# Reshaping a minibinder against a type 11 methyltransferase

A phenylalanine sat at the heart of this site, on an exposed strand beside a helix of the target, a type 11 methyltransferase from Actinomycetes. The binder was a 93-residue miniprotein. All structures and binding effects described here were computed, and experiments might show something different.

Target sequence: MDASTEELRDAHDVLSEFYATHLAGVLDTMPVERAMLNLFAELTLTVGTEVADVGCGTGRLLPYLADRGLTPRGVDLSPKMIEVAEREHPGFPYAVADLRDLPFDDATLAGVVCWFSLIFLAPPARTPAFTELARVLKPGGYLVTAFKHGDGTRRRTGRSNSLGVDFDRYWLSPEEMTARFTQAGLSPVFQGHVPPEENDPPYGYMLVRRITG

Starting binder: MSEAEEILELLFKKLKELLEEVKKSDPEKGLYVIFQNPKGTKVKLALWEGNADLPEVLELVRKNFGPEDFTLNVFITKSEEEAEKLYPLFEEE

The two are predicted to dock like this:
């Protein structure tokens, strides 16, 4: 594990209990995010039920995905996040893994969810990560992602600073995301854009499909 | 009906459901939709009142894209002006 990946893991280890408290029930207040996950689930069920939440954090999305008829599992770089996820949402499979080396065989998943987890990818890590996401999807399988919309600029400020934790985040460019998904053989089907609110960046949502040919 | 049109029918149904959820959250918001193919052809559709007709949308897509693949770009916004700030329609030179 390289030094930048260790920093990201260690930072999220510190934040795990904070996120367990502060993200509980947040999805109930987010109708756009629920709609995107519902669209993902309905499309993915035409391919299969096996899905992974990559960067699952506290595991908060797994029950929601299961309620939609999927068979979800969680993956996160942080062992402490997985420990929290197992406590808060027992009964789902979890694994500690780097997004660039996922514990799945080629073409085994009908779907992948990356919910605000791609924003931690520094530019050199993006190509390997996008290649890995495409590798684990079945042909015709779906990926849905939520991210903070921007120009790719690195950010280090936020609530984590007040908890004594610093790490890089990136407000991702939809144009770069589209190009990288396309290069990895994942074709955009749907993009959602939510304009900025006070003190928040705009959010982006993408649904992509692995090319069958 | 082509595979692309079958997917569009499903997406159109889901767009109406999304619009209902968005309106519950904020009645001033709607959906600004841009269909786009890899060649850069763009067709706009705004779904503020949820009264867009699927046959009309299918005909619009057939006329402008034929059997080609396309992407839906959906903006959850209070105005077309807000949507254009996030996703400019201008091509590079």
């Amino acid at each position: 594990m390289d030094a930048s990946t260790e920093e990201l893991r260690d930072a999220h280890d510190v934040l795990s209990e904070f996120y367990a408290t502060h993200l509980a029930g947040v999805l109930d207040t987010m109708p756009v995010e629920r709609a995107m996950l519902n669209l993902f689930a309905e499309l993915t069920l035409t391919v299969g039920t096996e899905v992974a939440d990559v960067g699952c954090g506290t595991g908060r999305l797994l029950p929601y995905l299961a309620d939609r008829g999927l068979t979800p599992r969680g993956v996160d770089l942080s062992p402490k996040m997985i420990e929290v996820a197992e406590r808060e949402h027992p009964g789902f499979p979890y694994a500690v893994a780097d997004l660039r080396d996922l514990p799945f065989d080629d073409a085994t998943l009908a779907g992948v969810v990356c919910w605000f987890s791609l924003i931690f990818l520094a530019p050199p890590a993006r190509t390997p990560a996008f290649t890995e996401l495409a590798r684990v999807l079945k042909p015709g399988g779906y990926l849905v992602t939520a991210f903070k919309h921007g120009d790719g600029t690195r950010r280090r400020t936020g609530r984590s600073n007040s908890l004594g934790v610093d790490f890089d985040r990136y407000w991702l460019s939809p144009e770069e995301m589209t190009a990288r998904f396309t290069q990895a053989g994942l074709s955009p089907v749907f993009q959602g854009h939510v304009p900025p609110e006070e003190n928040d960046p705009p959010y982006g949502y993408m649904l992509v499909r692995r090319i069958t040919g | 009906m082509s595979e692309a049109e079958e997917i569009l029918e499903l997406l159109f149904k889901k767009l109406k459901e999304l619009l209902e959820e968005v309106k519950k959250s904020d009645p001033e918001k709607g959906l600004y939709v841009i269909f786009q193919n890899p060649k850069g052809t763009k067709v706009k559709l705004a779904l503020w009142e949820g009264n867009a007709d699927l046959p009309e949308v299918l005909e619009l897509v057939r006329k402008n894209f034929g059997p080609e693949d396309f992407t839906l770009n959906v903006f959850i916004t209070k105005s077309e002006e807000e949507a254009e700030k996030l996703y400019p329609l201008f091509e590079e030179e």

The binder's first helix lay along the target helix, from Pro31 to Leu43, with salt bridges at the margins. Its third strand paired with the target backbone at Val189, Gln191 and His193. Side chains from both elements met at that central target residue, Phe190. Each design below introduced replacements into the current lead, the best binder so far, and was compared with it.

## Design 1: E3L+E82D

E3L+E82D was predicted to be neutral. Binder Glu3 had formed a salt bridge with target Arg209, which leucine only brushed, while position 82 made no lasting contact in either form. Binder Asn73 gained a hydrogen bond to target His193. The salt bridge seemed dispensable here, and the starting sequence remained the current lead.

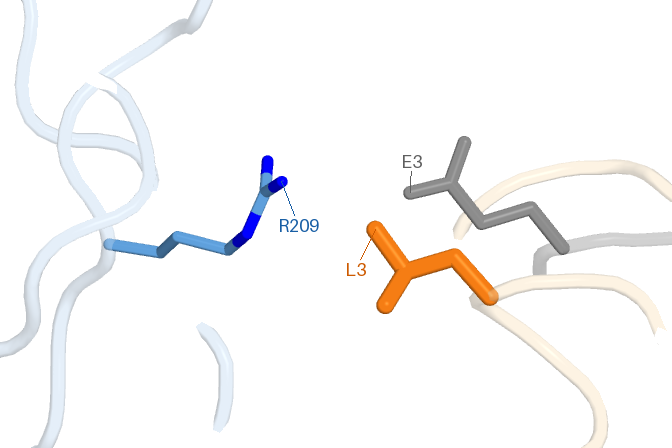
E3L beside target Arg209, with the old side chain in gray, the new one in orange and the target in blue. The close-ups each come from a single predicted structure, whose polar contacts are dashed; the text goes by what most predictions agree on, which may be fewer bonds.

## Design 2: L72N+V74S+Y87L

L72N+V74S+Y87L brought a large predicted loss and was dropped. Binder Leu72 and Val74 had paired with the target strand and covered Phe190, whereas loop residue Tyr87 had only grazed the target. No reliable bound arrangement emerged, so the new contacts could not be read. Polar side chains beside an aromatic ring were a plausible cause, though no replacement was tested alone.

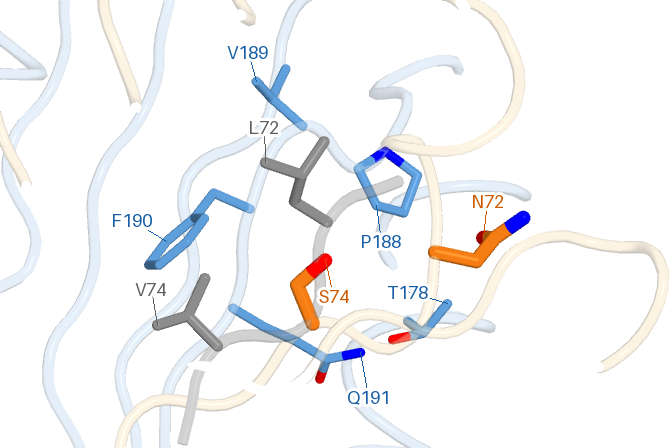
L72N and V74S with the target strand around Phe190.

## Design 3: L11I+P38K+L72A

Predicted binding was stronger with L11I+P38K+L72A, which became the current lead. In the binder helix, Ile11 kept leucine's contact with target Leu39 and exchanged Val189 for Phe190. On the binder strand, Ala72 preserved both the backbone pairing and the Phe190 contact, suggesting that a methyl group sufficed. Loop position 38 had no stable target partner before or after. The credit could not be divided among the three.

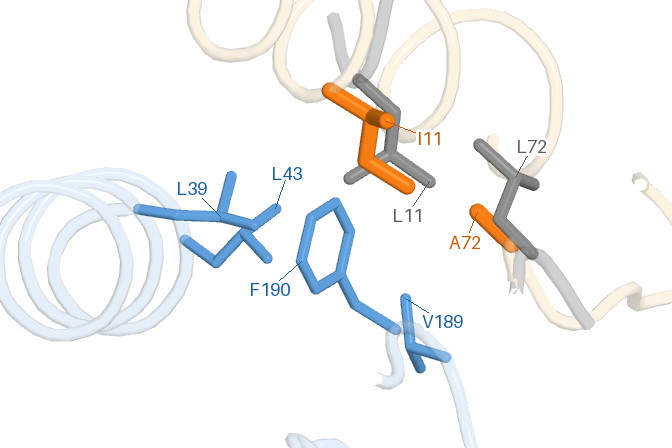
L11I and L72A among target Leu39, Leu43, Val189 and Phe190.

## Design 4: I76R

I76R was predicted to be deleterious and was not kept. Arginine still lay against target Val32, as isoleucine had, but binder Glu21 and Thr71 lost their packing with target Pro31 and Pro188, respectively. A long, charged side chain probably suited this nonpolar spot less well and disturbed the fit elsewhere.

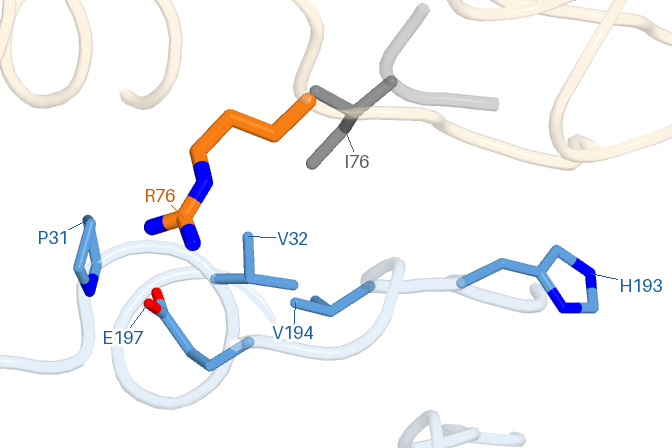
I76R near target Pro31, Val32, His193 and Glu197.

## Design 5: L10V

L10V gave a predicted gain and was carried forward. Binder Leu10 had rested on target Leu43, while valine touched both Leu43 and Glu42. One helical turn away, binder Lys13 gained a salt bridge to that same glutamate. The shorter side chain may have let the helices settle together more comfortably.

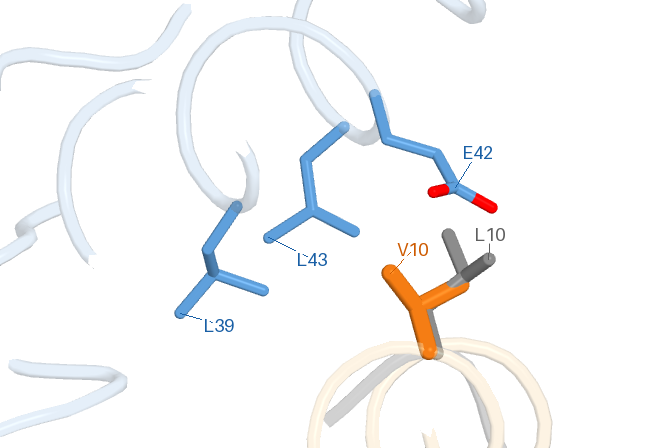
L10V facing target Leu39, Glu42 and Leu43.

## Design 6: L86Y

L86Y left predicted binding about the same, so the current lead stood. Leu86, in the binder's third helix, had only skimmed target Pro195, and tyrosine found no consistent partner. There was apparently little contact to lose at this edge.

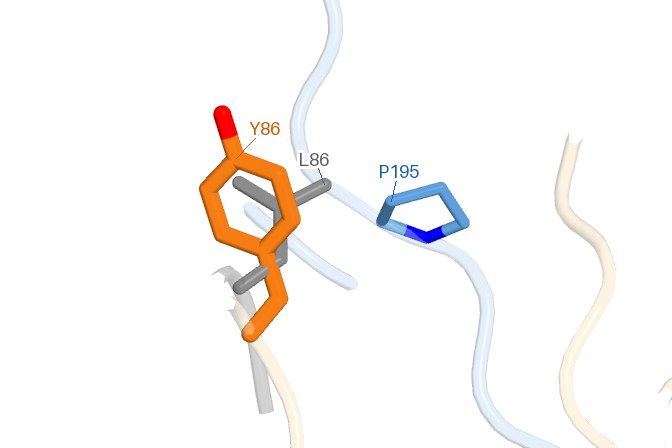
L86Y near target Pro195.

## Design 7: I11F

The I11F design was expected to be a much weaker binder and was set aside. Binder Ile11 had bridged target Leu39 and Phe190, but phenylalanine retained only Phe190. Binder Lys14 also lost its packing against target Asn38. The space between the target's helix and strand had accommodated leucine and isoleucine, so the rigid ring was probably too bulky.

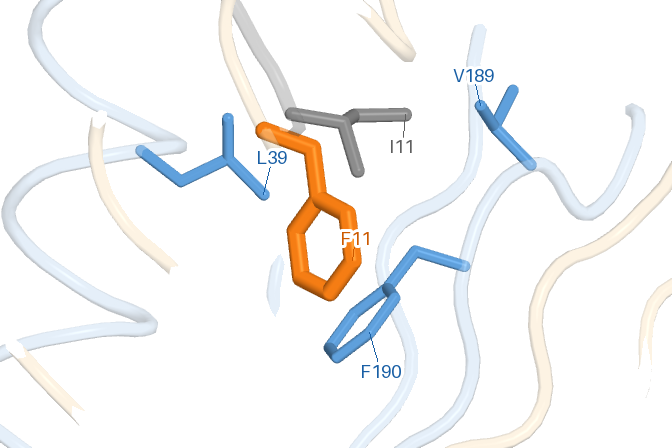
I11F with target Leu39, Val189 and Phe190.

## Design 8: I7N+L15I+E21Q

Predicted binding was far weaker after I7N+L15I+E21Q, and the current lead was retained. Binder Ile7 had packed against target Leu43, where asparagine made only glancing contact. Ile15 still reached target Phe190, and Gln21 stayed on target Pro31 but turned the salt bridge with Arg34 into a hydrogen bond. Lost nonpolar packing, altered branching and lost charge pairing could each have contributed.

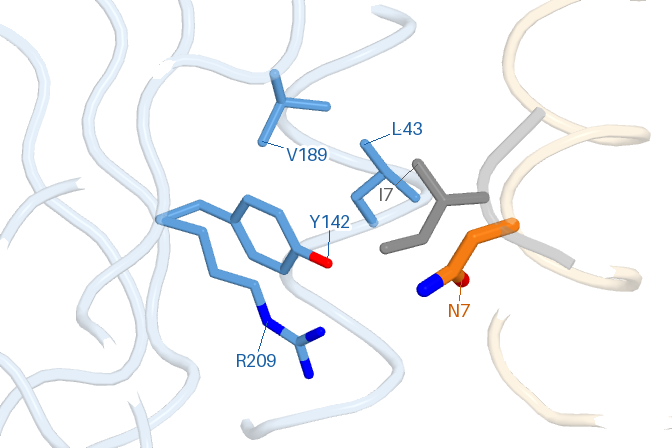
I7N among target Leu43, Tyr142, Val189 and Arg209.

## Design 9: K13R+K14L

K13R+K14L was predicted to be neutral and was not adopted. Binder Arg13 maintained the salt bridge to target Glu42. Leu14 gave up lysine's contacts with target Asn38 and Glu42, salt bridge included, kept Leu39 and added Ala35 and Phe190. Meanwhile, binder Leu18 lost its contact with Ala35, so the gains and losses may have cancelled.

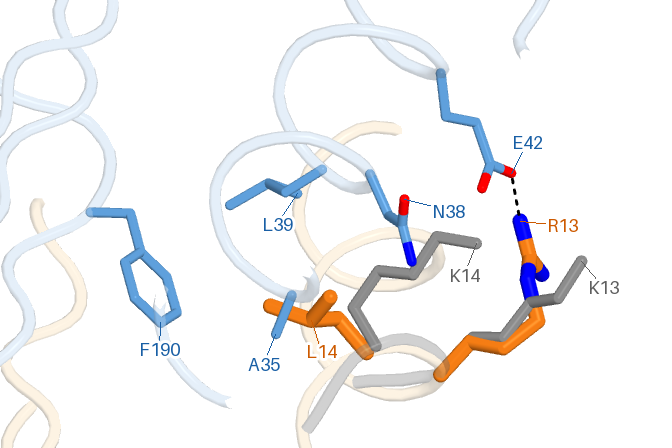
K13R and K14L opposite target Ala35, Asn38, Leu39, Glu42 and Phe190.

## Design 10: V10A+N73D

A predicted loss followed V10A+N73D, leaving the current lead in place. Binder Ala10 scarcely reached target Glu42 and Leu43, where valine had packed, and binder Lys13 lost its salt bridge. On the binder strand, Asp73 gained a hydrogen bond to target His193, while Thr71 lost its bond to target Pro188. Alanine was possibly too small, although the aspartate could have shared the blame.

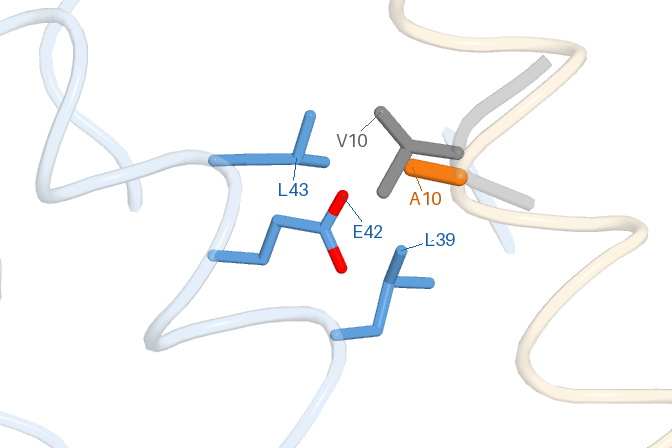
V10A beside target Leu39, Glu42 and Leu43.

## Design 11: K14I+L86Y

K14I+L86Y was predicted to be beneficial and became the current lead. Binder Ile14 kept lysine's contacts with target Asn38 and Leu39 and exchanged Glu42 for Ala35. Binder Lys13 now packed against Glu42 as well as pairing with its charge, and Tyr86 met target Pro196.

Because L86Y alone had been neutral, K14I was the likelier source of the gain, perhaps in cooperation with tyrosine. Leucine at position 14 had brought no gain alongside K13R, suggesting that shape mattered as well as hydrophobicity.

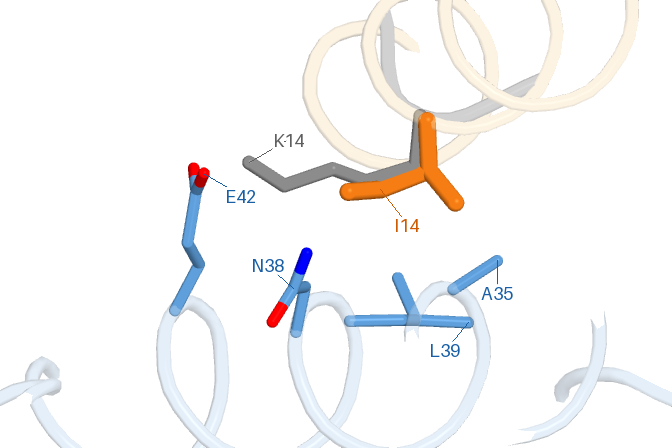
K14I against target Ala35, Asn38, Leu39 and Glu42.

## Design 12: I11F+I76V+E93R

I11F+I76V+E93R made predicted binding much weaker and was discarded. Binder Phe11 again lost target Leu39. Val76 lacked isoleucine's firm packing on target Val32 and its backbone bond to His193, while terminal Arg93 merely brushed target Glu175. The binder shifted, bringing its Phe90 onto target His149 and His193 but taking its Leu15 off Phe190. I11F had caused a large loss alone and might have sufficed here.

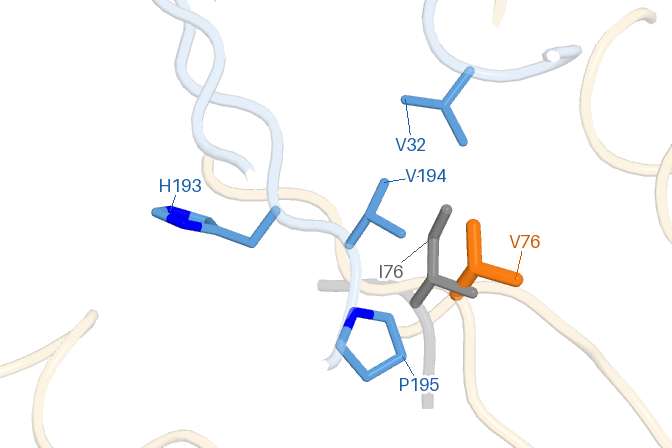
I76V with target Val32, His193, Val194 and Pro195.

## Design 13: I7Q+E21D+T71W

With I7Q+E21D+T71W, predicted binding was essentially unchanged, and the current lead stayed. Binder Gln7 traded packing on target Leu43 for contact with Val189 and a hydrogen bond to Tyr142. Asp21 conserved the salt bridge to target Arg34. Trp71 spread over target Pro188, Val189 and Gln191 but lacked threonine's hydrogen bond to the Pro188 backbone. The new interactions may have roughly repaid those surrendered.

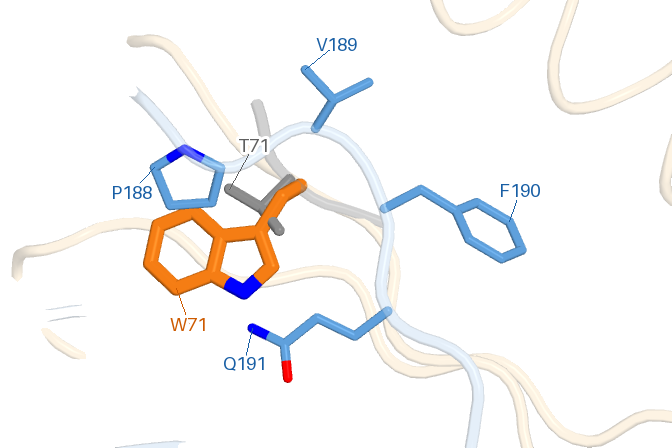
T71W along the target strand from Pro188 to Gln191.

## Design 14: I14V+A72G

I14V+A72G produced a large predicted loss, and neither replacement was kept. Binder Val14 held target Ala35 and Leu39 but lost Asn38. Gly72 lost both the Phe190 packing and the backbone bond to target Val189, and neighbouring Thr71 let go of target Pro188. Glycine is flexible and has no methyl group to pack, so it may have loosened the strand, although its effect was not separated from valine's.

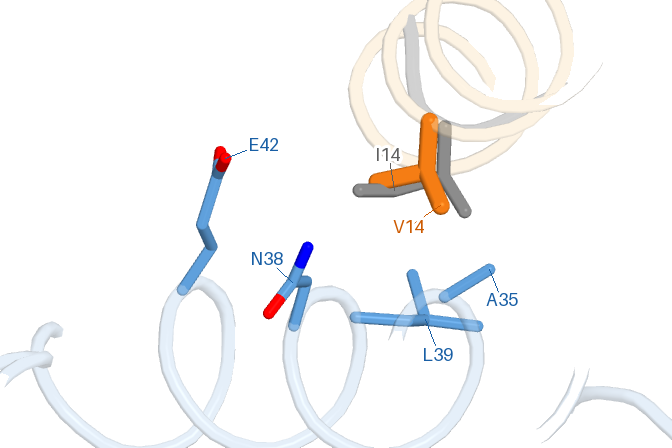
I14V facing target Ala35, Asn38, Leu39 and Glu42.

## Design 15: F75K

F75K was predicted to be strongly deleterious and was rejected. Binder Phe75 had lain against target His193, which lysine hardly touched, and the adjacent Ile76 lost its backbone bond to that histidine. The aromatic ring probably supplied a broad packing surface that also steadied this end of the strand pairing.

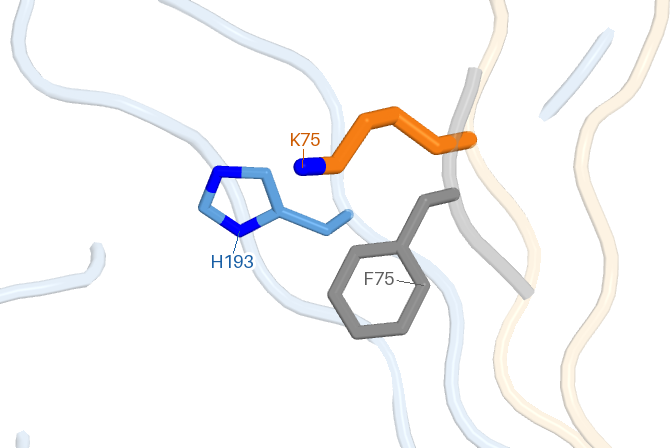
F75K beside target His193.

## The final binder: L10V+L11I+K14I+P38K+L72A+L86Y

Design 11, which inherited the replacements of designs 3 and 5, was the best overall. Its interface was modelled with confidence, and it was expected to be a far stronger binder than the starting sequence.

Final binder: MSEAEEILEVIFKILKELLEEVKKSDPEKGLYVIFQNKKGTKVKLALWEGNADLPEVLELVRKNFGPEDFTANVFITKSEEEAEKYYPLFEEE

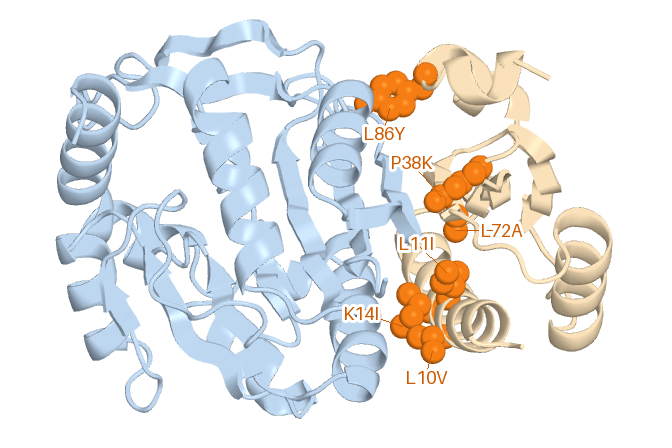
The final complex, with the target in pale blue, the binder in pale orange and the replaced side chains as orange spheres.

## What this target wanted from a binder

Along the binder helix, the predictions favored compact, branched, nonpolar side chains: Val10 against target Glu42 and Leu43, Ile11 between Leu39 and Phe190, and Ile14 over Ala35, Asn38 and Leu39. Binder Leu15 and Leu18 completed that face. At its margins, the best design had a positive residue at position 13 for target Glu42 and an acidic one at 21 for Arg34.

Along the binder strand, they favored intact backbone pairing with target Val189, Gln191 and His193. Supporting it were nonpolar Ala72 and Val74 over target Phe190, aromatic Phe75 on His193 and Ile76 on Val32.

The clearest things to avoid were phenylalanine at binder position 11, lysine at 75 and arginine at 76. Combined replacements also argued, less directly, against polar residues at 72 and 74, glycine at 72, and further shortening at 10 or 14.